Mutating a minibinder against Gp27

The target, Gp27 (possibly a single domain of it): MIKIPVELDEEKKTVELEYVDVQFLACLSKFSGNKFSPKKTYSLTAKDVSEHLGIDISSAYEIANEAVHTFVGLAFIFKEDGKEQFSKFMLRCMLRPPENEEDVIAEFMFSEQGCRCLPMMVNAAVDALKEKQS

The starting design, an 86-residue minibinder: MSKAKVKVGPVGAFADVTLKKGYVWYSSAATLEKDGDDRVAVVTFPVNDDGDVKIVVIVPKSGKEAKVEVEPVNLEDVEITVHLKQ

This is the structural model for those sequences.
């Protein structure tokens, strides 16, 4: 299990993730440099995953498939305006086996709270993978 | 036929609902609000092929079991998971 930081408002927490989940988060660095938006649908191709992780195309779908099961179920309880709130990390996703490397294998949308957490989570995932590789 | 998975445990304030159809997953949560003797949470997903799918989670006053109602009732290849959260 790998601890990944999550910060909503002033409350800092961690989630414990499997290696494959951390690999998926690191692939979301593809979208770094732009603010994550709950109005956008994000997508990854088999090539995106292969290039970001340095793995065979044949493994890309399996990683995405396993990771999405984790993130579809992920939810946060946090305090906002003195009241506990419950928020889902991911609101919608699609997984599809590819026929070629250019095929989209995953599409996903994040909640507003998910979008606020993602930059820290993605950066931590990238750093965690660098540590494992070294 | 619709499938619903409800975890039995302490009754909480929230319903955590996931719907899967084909390759697509939908996820949302709703507060259980008092409705007569029951507490009820309602979640709606815009499932492209079926239009809006409404999921009603009903927790009776007894608190031992929850019921899940789905509209429309004739959905096929849909899996629904419901967890009650504190």
């Amino acid at each position: 299990m790998i601890k990944i930081p999550v910060e909503l408002d002033e409350e800092k927490k961690t989630v414990e993730l499997e290696y494959v989940d951390v690999q998926f988060l690191a692939c979301l660095s593809k979208f770094s440099g732009n603010k994550f938006s709950p109005k956008k649908t994000y997508s990854l191709t088999a090539k995106d995953v292969s290039e970001h992780l340095g793995i065979d195309i044949s493994s890309a779908y399996e990683i995405a498939n396993e990771a999405v099961h984790t993130f579809v179920g992920l939810a946060f309880i946090f305090k906002e305006d003195g009241k506990e709130q419950f928020s889902k990390f991911m609101l919608r996703c699609m997984l599809r086996p590819p026929e070629n490397e250019e095929d989209v294998i995953a599409e996903f949308m994040f909640s507003e709270q998910g979008c606020r957490c993602l930059p820290m989570m993605v950066n931590a995932a990238v750093d965690a993978l660098k540590e494992k590789q070294s | 036929m619709s499938k619903a998975k409800v975890k039995v445990g302490p009754v909480g304030a929230f319903a955590d609902v996931t719907l899967k159809k084909g390759y697509v997953w939908y996820s949302s949560a709703a507060t259980l609000e008092k409705d007569g003797d029951d507490r009820v949470a309602v979640v709606t997903f815009p499932v492209n092929d079926d239009g809006d799918v409404k999921i009603v989670v009903i927790v009776p006053k007894s608190g031992k079991e929850a019921k899940v109602e789905v509209e429309p009732v004739n959905l096929e290849d849909v899996e629904i998971t419901v967890h009650l959260k504190q």

The site on the target is mostly strand, with a helix alongside. The binder's third strand and the loop before it form backbone hydrogen bonds with target L91, C93 and L95, while binder W25 rests against H69 and V72 of the helix. From the binder's second strand, F14 and D16 reach target F86, and D16 also pairs with target K88. All structures here are models, and all binding outcomes are predictions drawn from them, not measurements.

Each round makes one mutation in the binder and is compared with the best design so far.

1. What does D16N do in the binder's second strand? It is computed to be strongly unfavorable. D16 lies against target F86 and K88 and forms a salt bridge with the lysine, whereas the variant cannot be placed on the target with confidence. Asparagine is nearly the same size as aspartate but uncharged, which suggests that the negative charge matters.

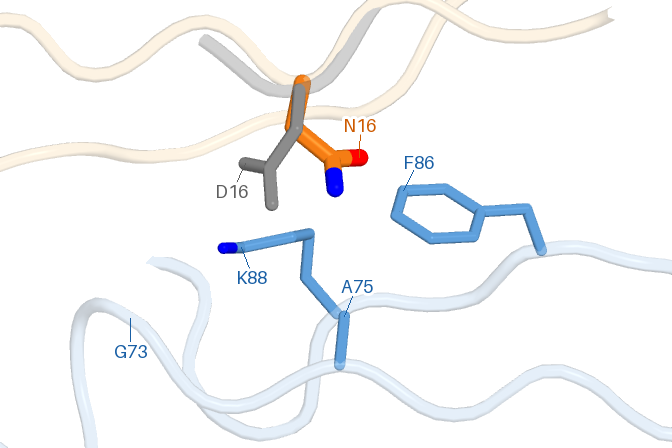
D16N overlaid on the earlier design's pose near target F86 and K88, with the old side chain in gray, the new one in orange and target residues in blue. The close-ups each come from a single predicted structure, whose polar contacts are dashed; only those that persist from model to model count as bonds in the text.

2. How does D16E compare with the starting design? This mutation is also computed to be unfavorable, though less severely. E16 keeps both the packing against target F86 and K88 and the salt bridge, so the contacts do not account for the loss. The longer, more flexible glutamate may simply fit the space less well.

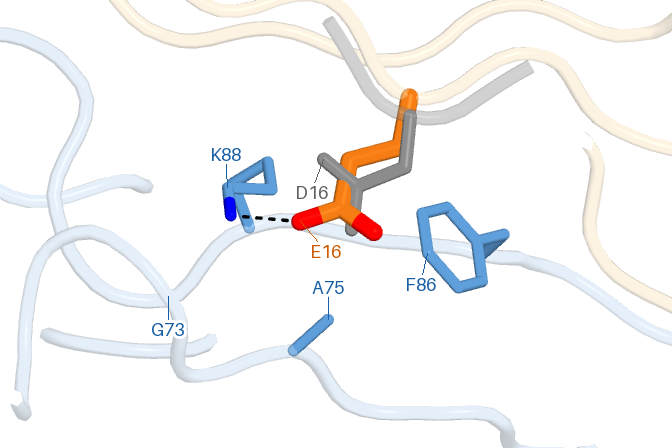
D16E beside target G73, A75, F86 and K88.

3. What follows from A29Y, in the third strand? The computed effect is unfavorable. A29 sits against target F86 and K88. Tyrosine keeps the F86 contact, adds a hydrogen bond to that residue's backbone and reaches target S87, but no longer touches K88. A small side chain probably lets the strand sit closer, in a way the new contacts cannot make up for.

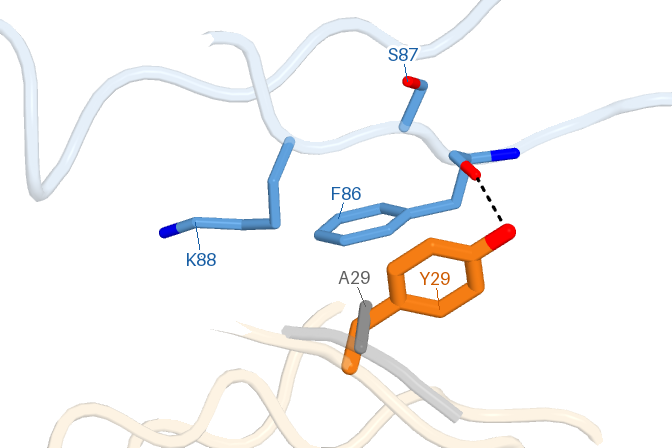
A29Y with target F86, S87 and K88.

4. What is the effect of Q86N, at the binder's C-terminus? It is computed to be neutral, and Q86 stays. Both side chains only graze target I77. Shortening an amide at the edge of the interface seems to leave little to gain or lose.

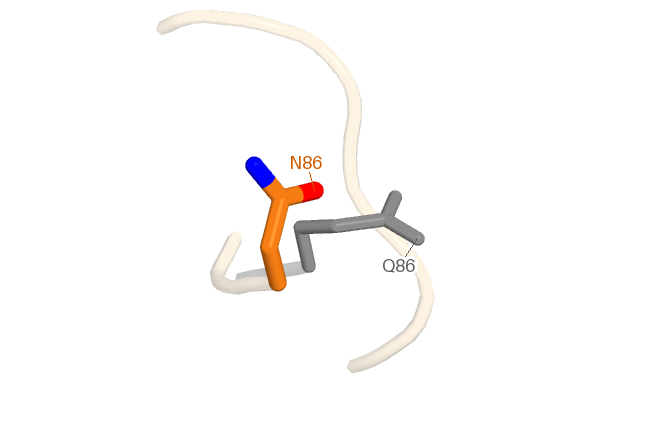
Q86N in close-up, with no target residue near enough to draw.

5. How does the third strand respond to Y26R? The change is computed to be highly unfavorable. Y26 packs against target R92, and with arginine in its place no reliable pose emerges. An aromatic ring is a good partner for an arginine side chain, so a likely explanation is that this pairing gives way to repulsion between two positive charges.

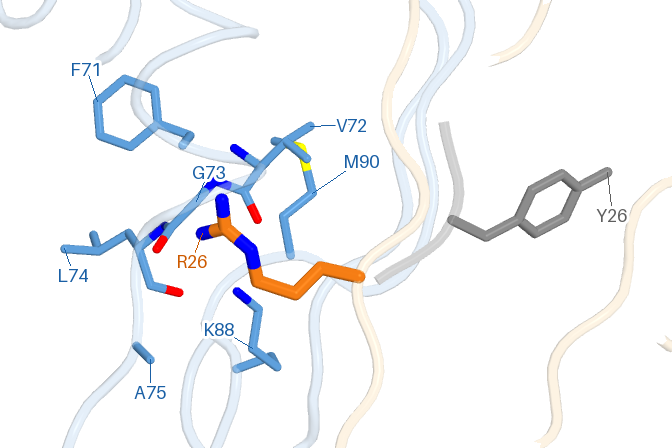
Y26R superimposed on the earlier design's pose, with target residues including V72, K88 and M90.

6. What happens with D16S? Serine is computed to be very unfavorable. It cannot form aspartate's salt bridge with target K88, and it has less surface to lay against target F86. The modelled complex becomes too uncertain to read contacts from, as with asparagine, again pointing to a need for the charge.

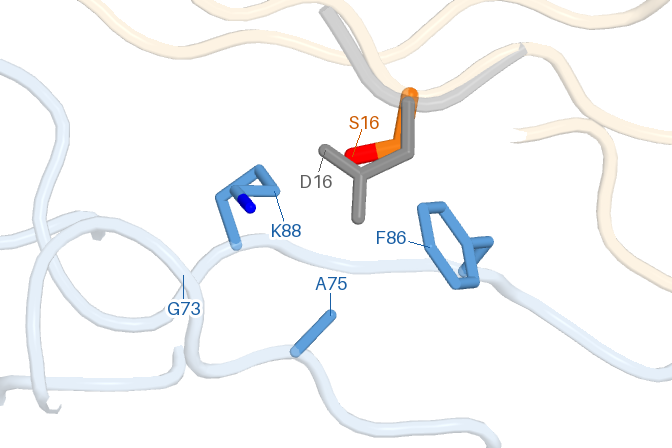
D16S overlaid on the earlier design's pose, next to target F86 and K88.

7. What does A13R do in the second strand? It is computed to be favorable, and this variant becomes the best design so far. A13 has no consistent contact with the target, while R13 forms a salt bridge with target E84. Arginine's length and positive charge appear to bring a previously unused acidic residue into the interface.

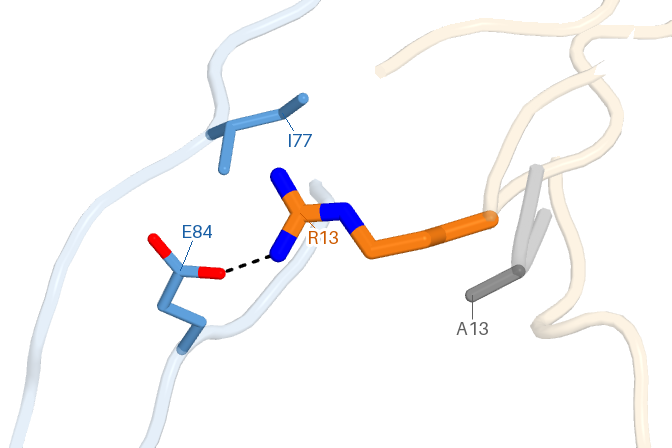
A13R with target I77 and E84.

8. With R13 in place, what comes of T18V? The computed result is essentially unchanged, so T18 remains. In this design threonine only brushes target V72, and valine brushes V72 and K88. The two side chains share a branched shape, and exchanging a hydroxyl for a methyl probably matters little where contact is so light.

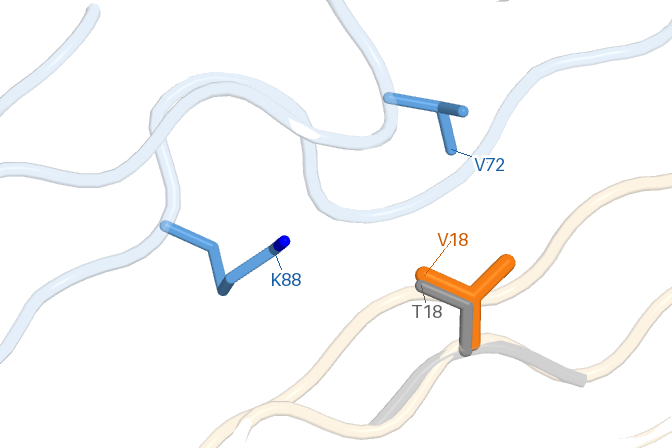
T18V near target V72 and K88.

9. And what of T18E? It too is computed to be neutral and is not kept. E18 lightly touches target V72, G73 and K88, but forms no salt bridge with the lysine. Being near an opposite charge is apparently not enough.

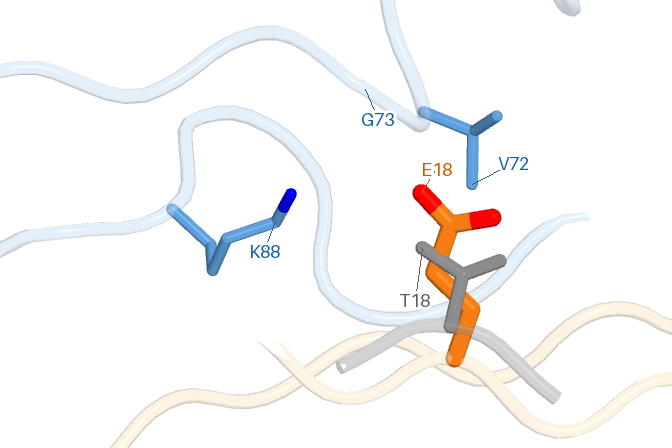
T18E near target V72, G73 and K88.

10. How does F14L fare, next to R13? The mutation is computed to be unfavorable. Leucine still packs against target F86, as phenylalanine does, but the binder shifts on the target. The smaller aliphatic side chain may offer a poorer seat for the F86 ring than a flat aromatic face does.

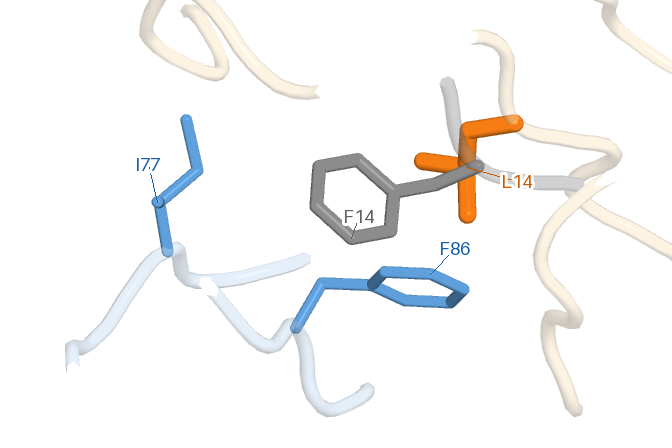
F14L with target I77 and F86.

11. What is the result of S27M, in the third strand? Methionine is computed to be favorable, and the best design so far now carries A13R+S27M. S27 touches target L91 and makes hydrogen bonds to K88 and to the backbone of V72. M27 gives up those two bonds, keeps the backbone pairing with L91, and packs against target V72, K88, M90, L91 and R92. Binder A29 also loses its contact with K88. Filling this space with a flexible nonpolar side chain seems to be worth more than the serine's polar bonds.

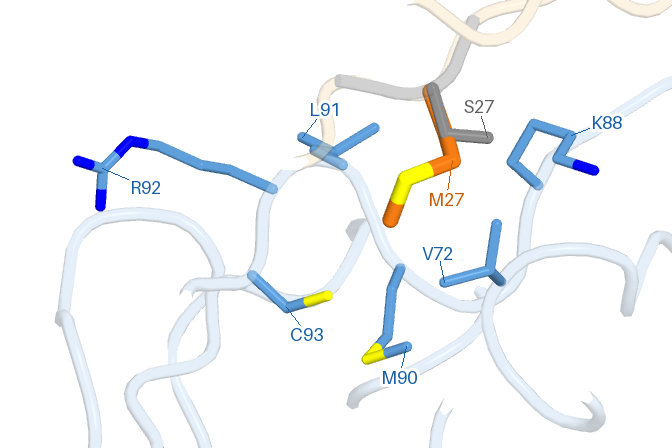
S27M among target V72, K88, M90, L91, R92 and C93.

12. What does D16S do now that R13 and M27 are present? Once more it is computed to be strongly unfavorable. This time there is a pose to inspect: S16 makes a hydrogen bond to target K88, and binder A29 regains contact with that lysine. However, the salt bridge is gone, as is position 16's packing against F86 and K88. A neutral hydrogen bond appears to be a poor substitute for the charged pair.

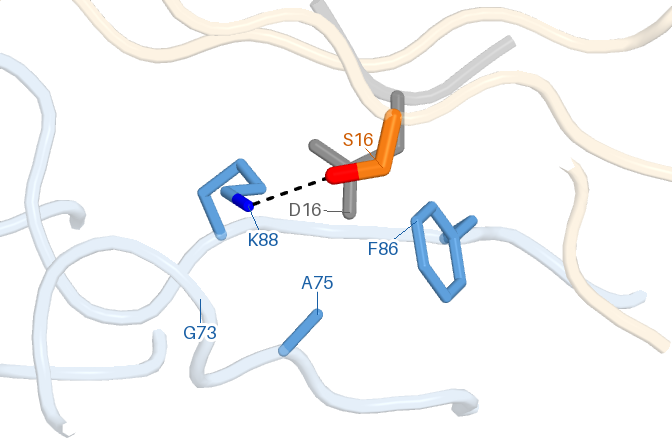
D16S beside target G73, A75, F86 and K88.

13. What follows from R13M? The computed outcome is sharply unfavorable, and the variant has no dependable pose. Methionine is long like arginine but cannot form the salt bridge with target E84, which supports a role for the charge. That may not explain the whole loss, since the starting design has a pose with only alanine here.

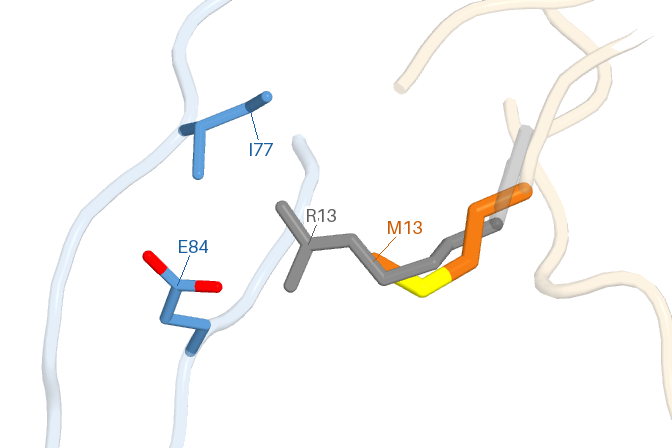
R13M superimposed on the earlier design's pose, with target I77 and E84.

14. What does Y23I change, in the loop before the third strand? It is computed to make no real difference, and Y23 is retained. Tyrosine packs against target L95, R96 and P97, while isoleucine packs against M94, L95 and R96. Both keep the backbone hydrogen bond with L95. The position plausibly depends on that bond and on general packing more than on a particular side chain.

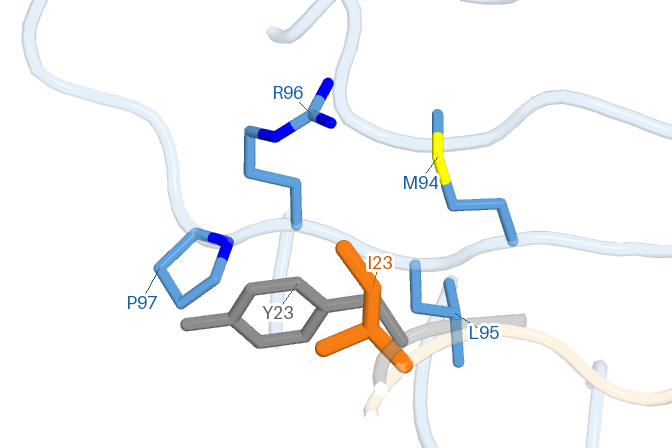
Y23I alongside target M94, L95, R96 and P97.

15. How does A29K turn out? Lysine is computed to be very unfavorable. It keeps alanine's contact with target F86 and adds a hydrogen bond to the F86 backbone, so the contacts alone do not explain the drop. As with tyrosine, bulk may be the trouble, and a positive charge near target K88 could add to the cost.

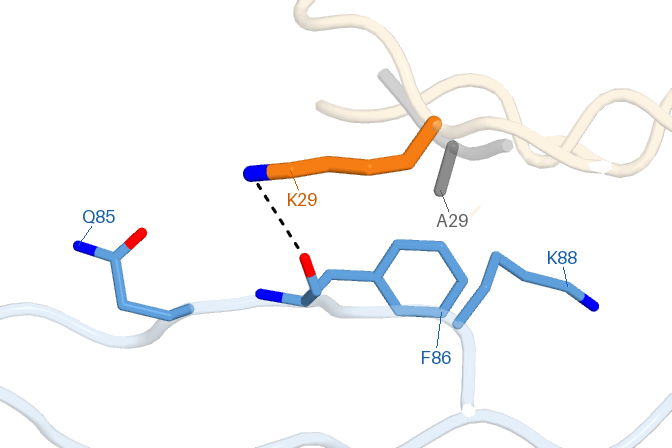
A29K with target Q85, F86 and K88.

16. What is the effect of F14W? It is computed to be favorable and is carried forward. F14 packs only against target F86, whereas W14 spreads across I77, E84, Q85 and F86. Elsewhere, binder W25 gains a contact with target L95. Taken with the leucine result, this suggests that a broad aromatic surface suits this patch.

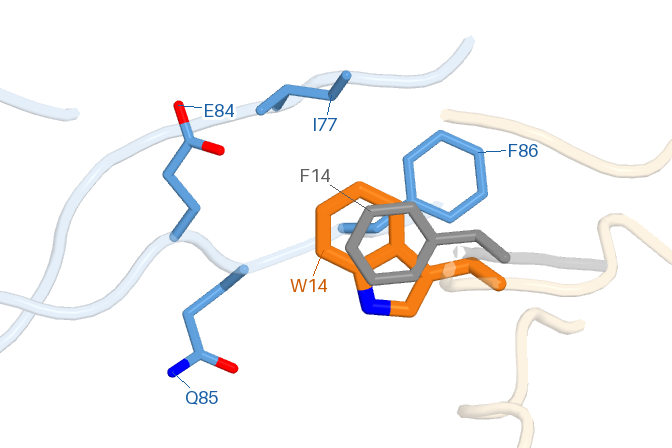
F14W against target I77, E84, Q85 and F86.

The best design overall carries A13R+F14W+S27M. It is computed to be far more favorable than the starting design, and its interface is predicted with confidence.

Its sequence is: MSKAKVKVGPVGRWADVTLKKGYVWYMSAATLEKDGDDRVAVVTFPVNDDGDVKIVVIVPKSGKEAKVEVEPVNLEDVEITVHLKQ

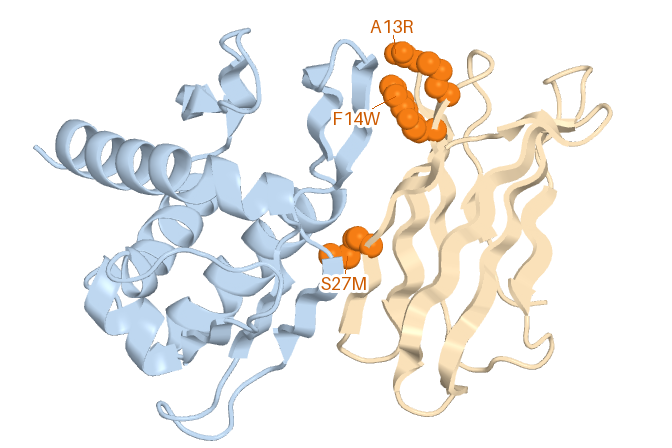
The whole final complex, with the target in pale blue, the binder in pale orange and the side chains that differ from the start as orange spheres.

For this target, the predictions favor a binder that pairs its backbone with target L91, C93 and L95, through binder positions 27, 25 and 23. Along that stretch they favor a long nonpolar methionine at 27, between target V72, K88 and M90, and tyrosine over arginine at 26, against target R92. Binder V24 packs against target R92 and M94, W25 against the helix, and K85 against target F86, but none of these is mutated, so their preferences are untested.

On the second strand, the predictions favor arginine at 13 for target E84, tryptophan at 14 for the patch from target I77 to F86, and aspartate at 16 for target K88. Position 29 does best as a small alanine beside target F86, while positions 18, 23 and 86 tolerate the substitutions tried. The changes to avoid, by these predictions, are removing the charge at 13 or 16, lengthening the acid at 16, shrinking the aromatic at 14 to leucine, placing a positive charge at 26, and putting a large side chain at 29, even one that adds a hydrogen bond.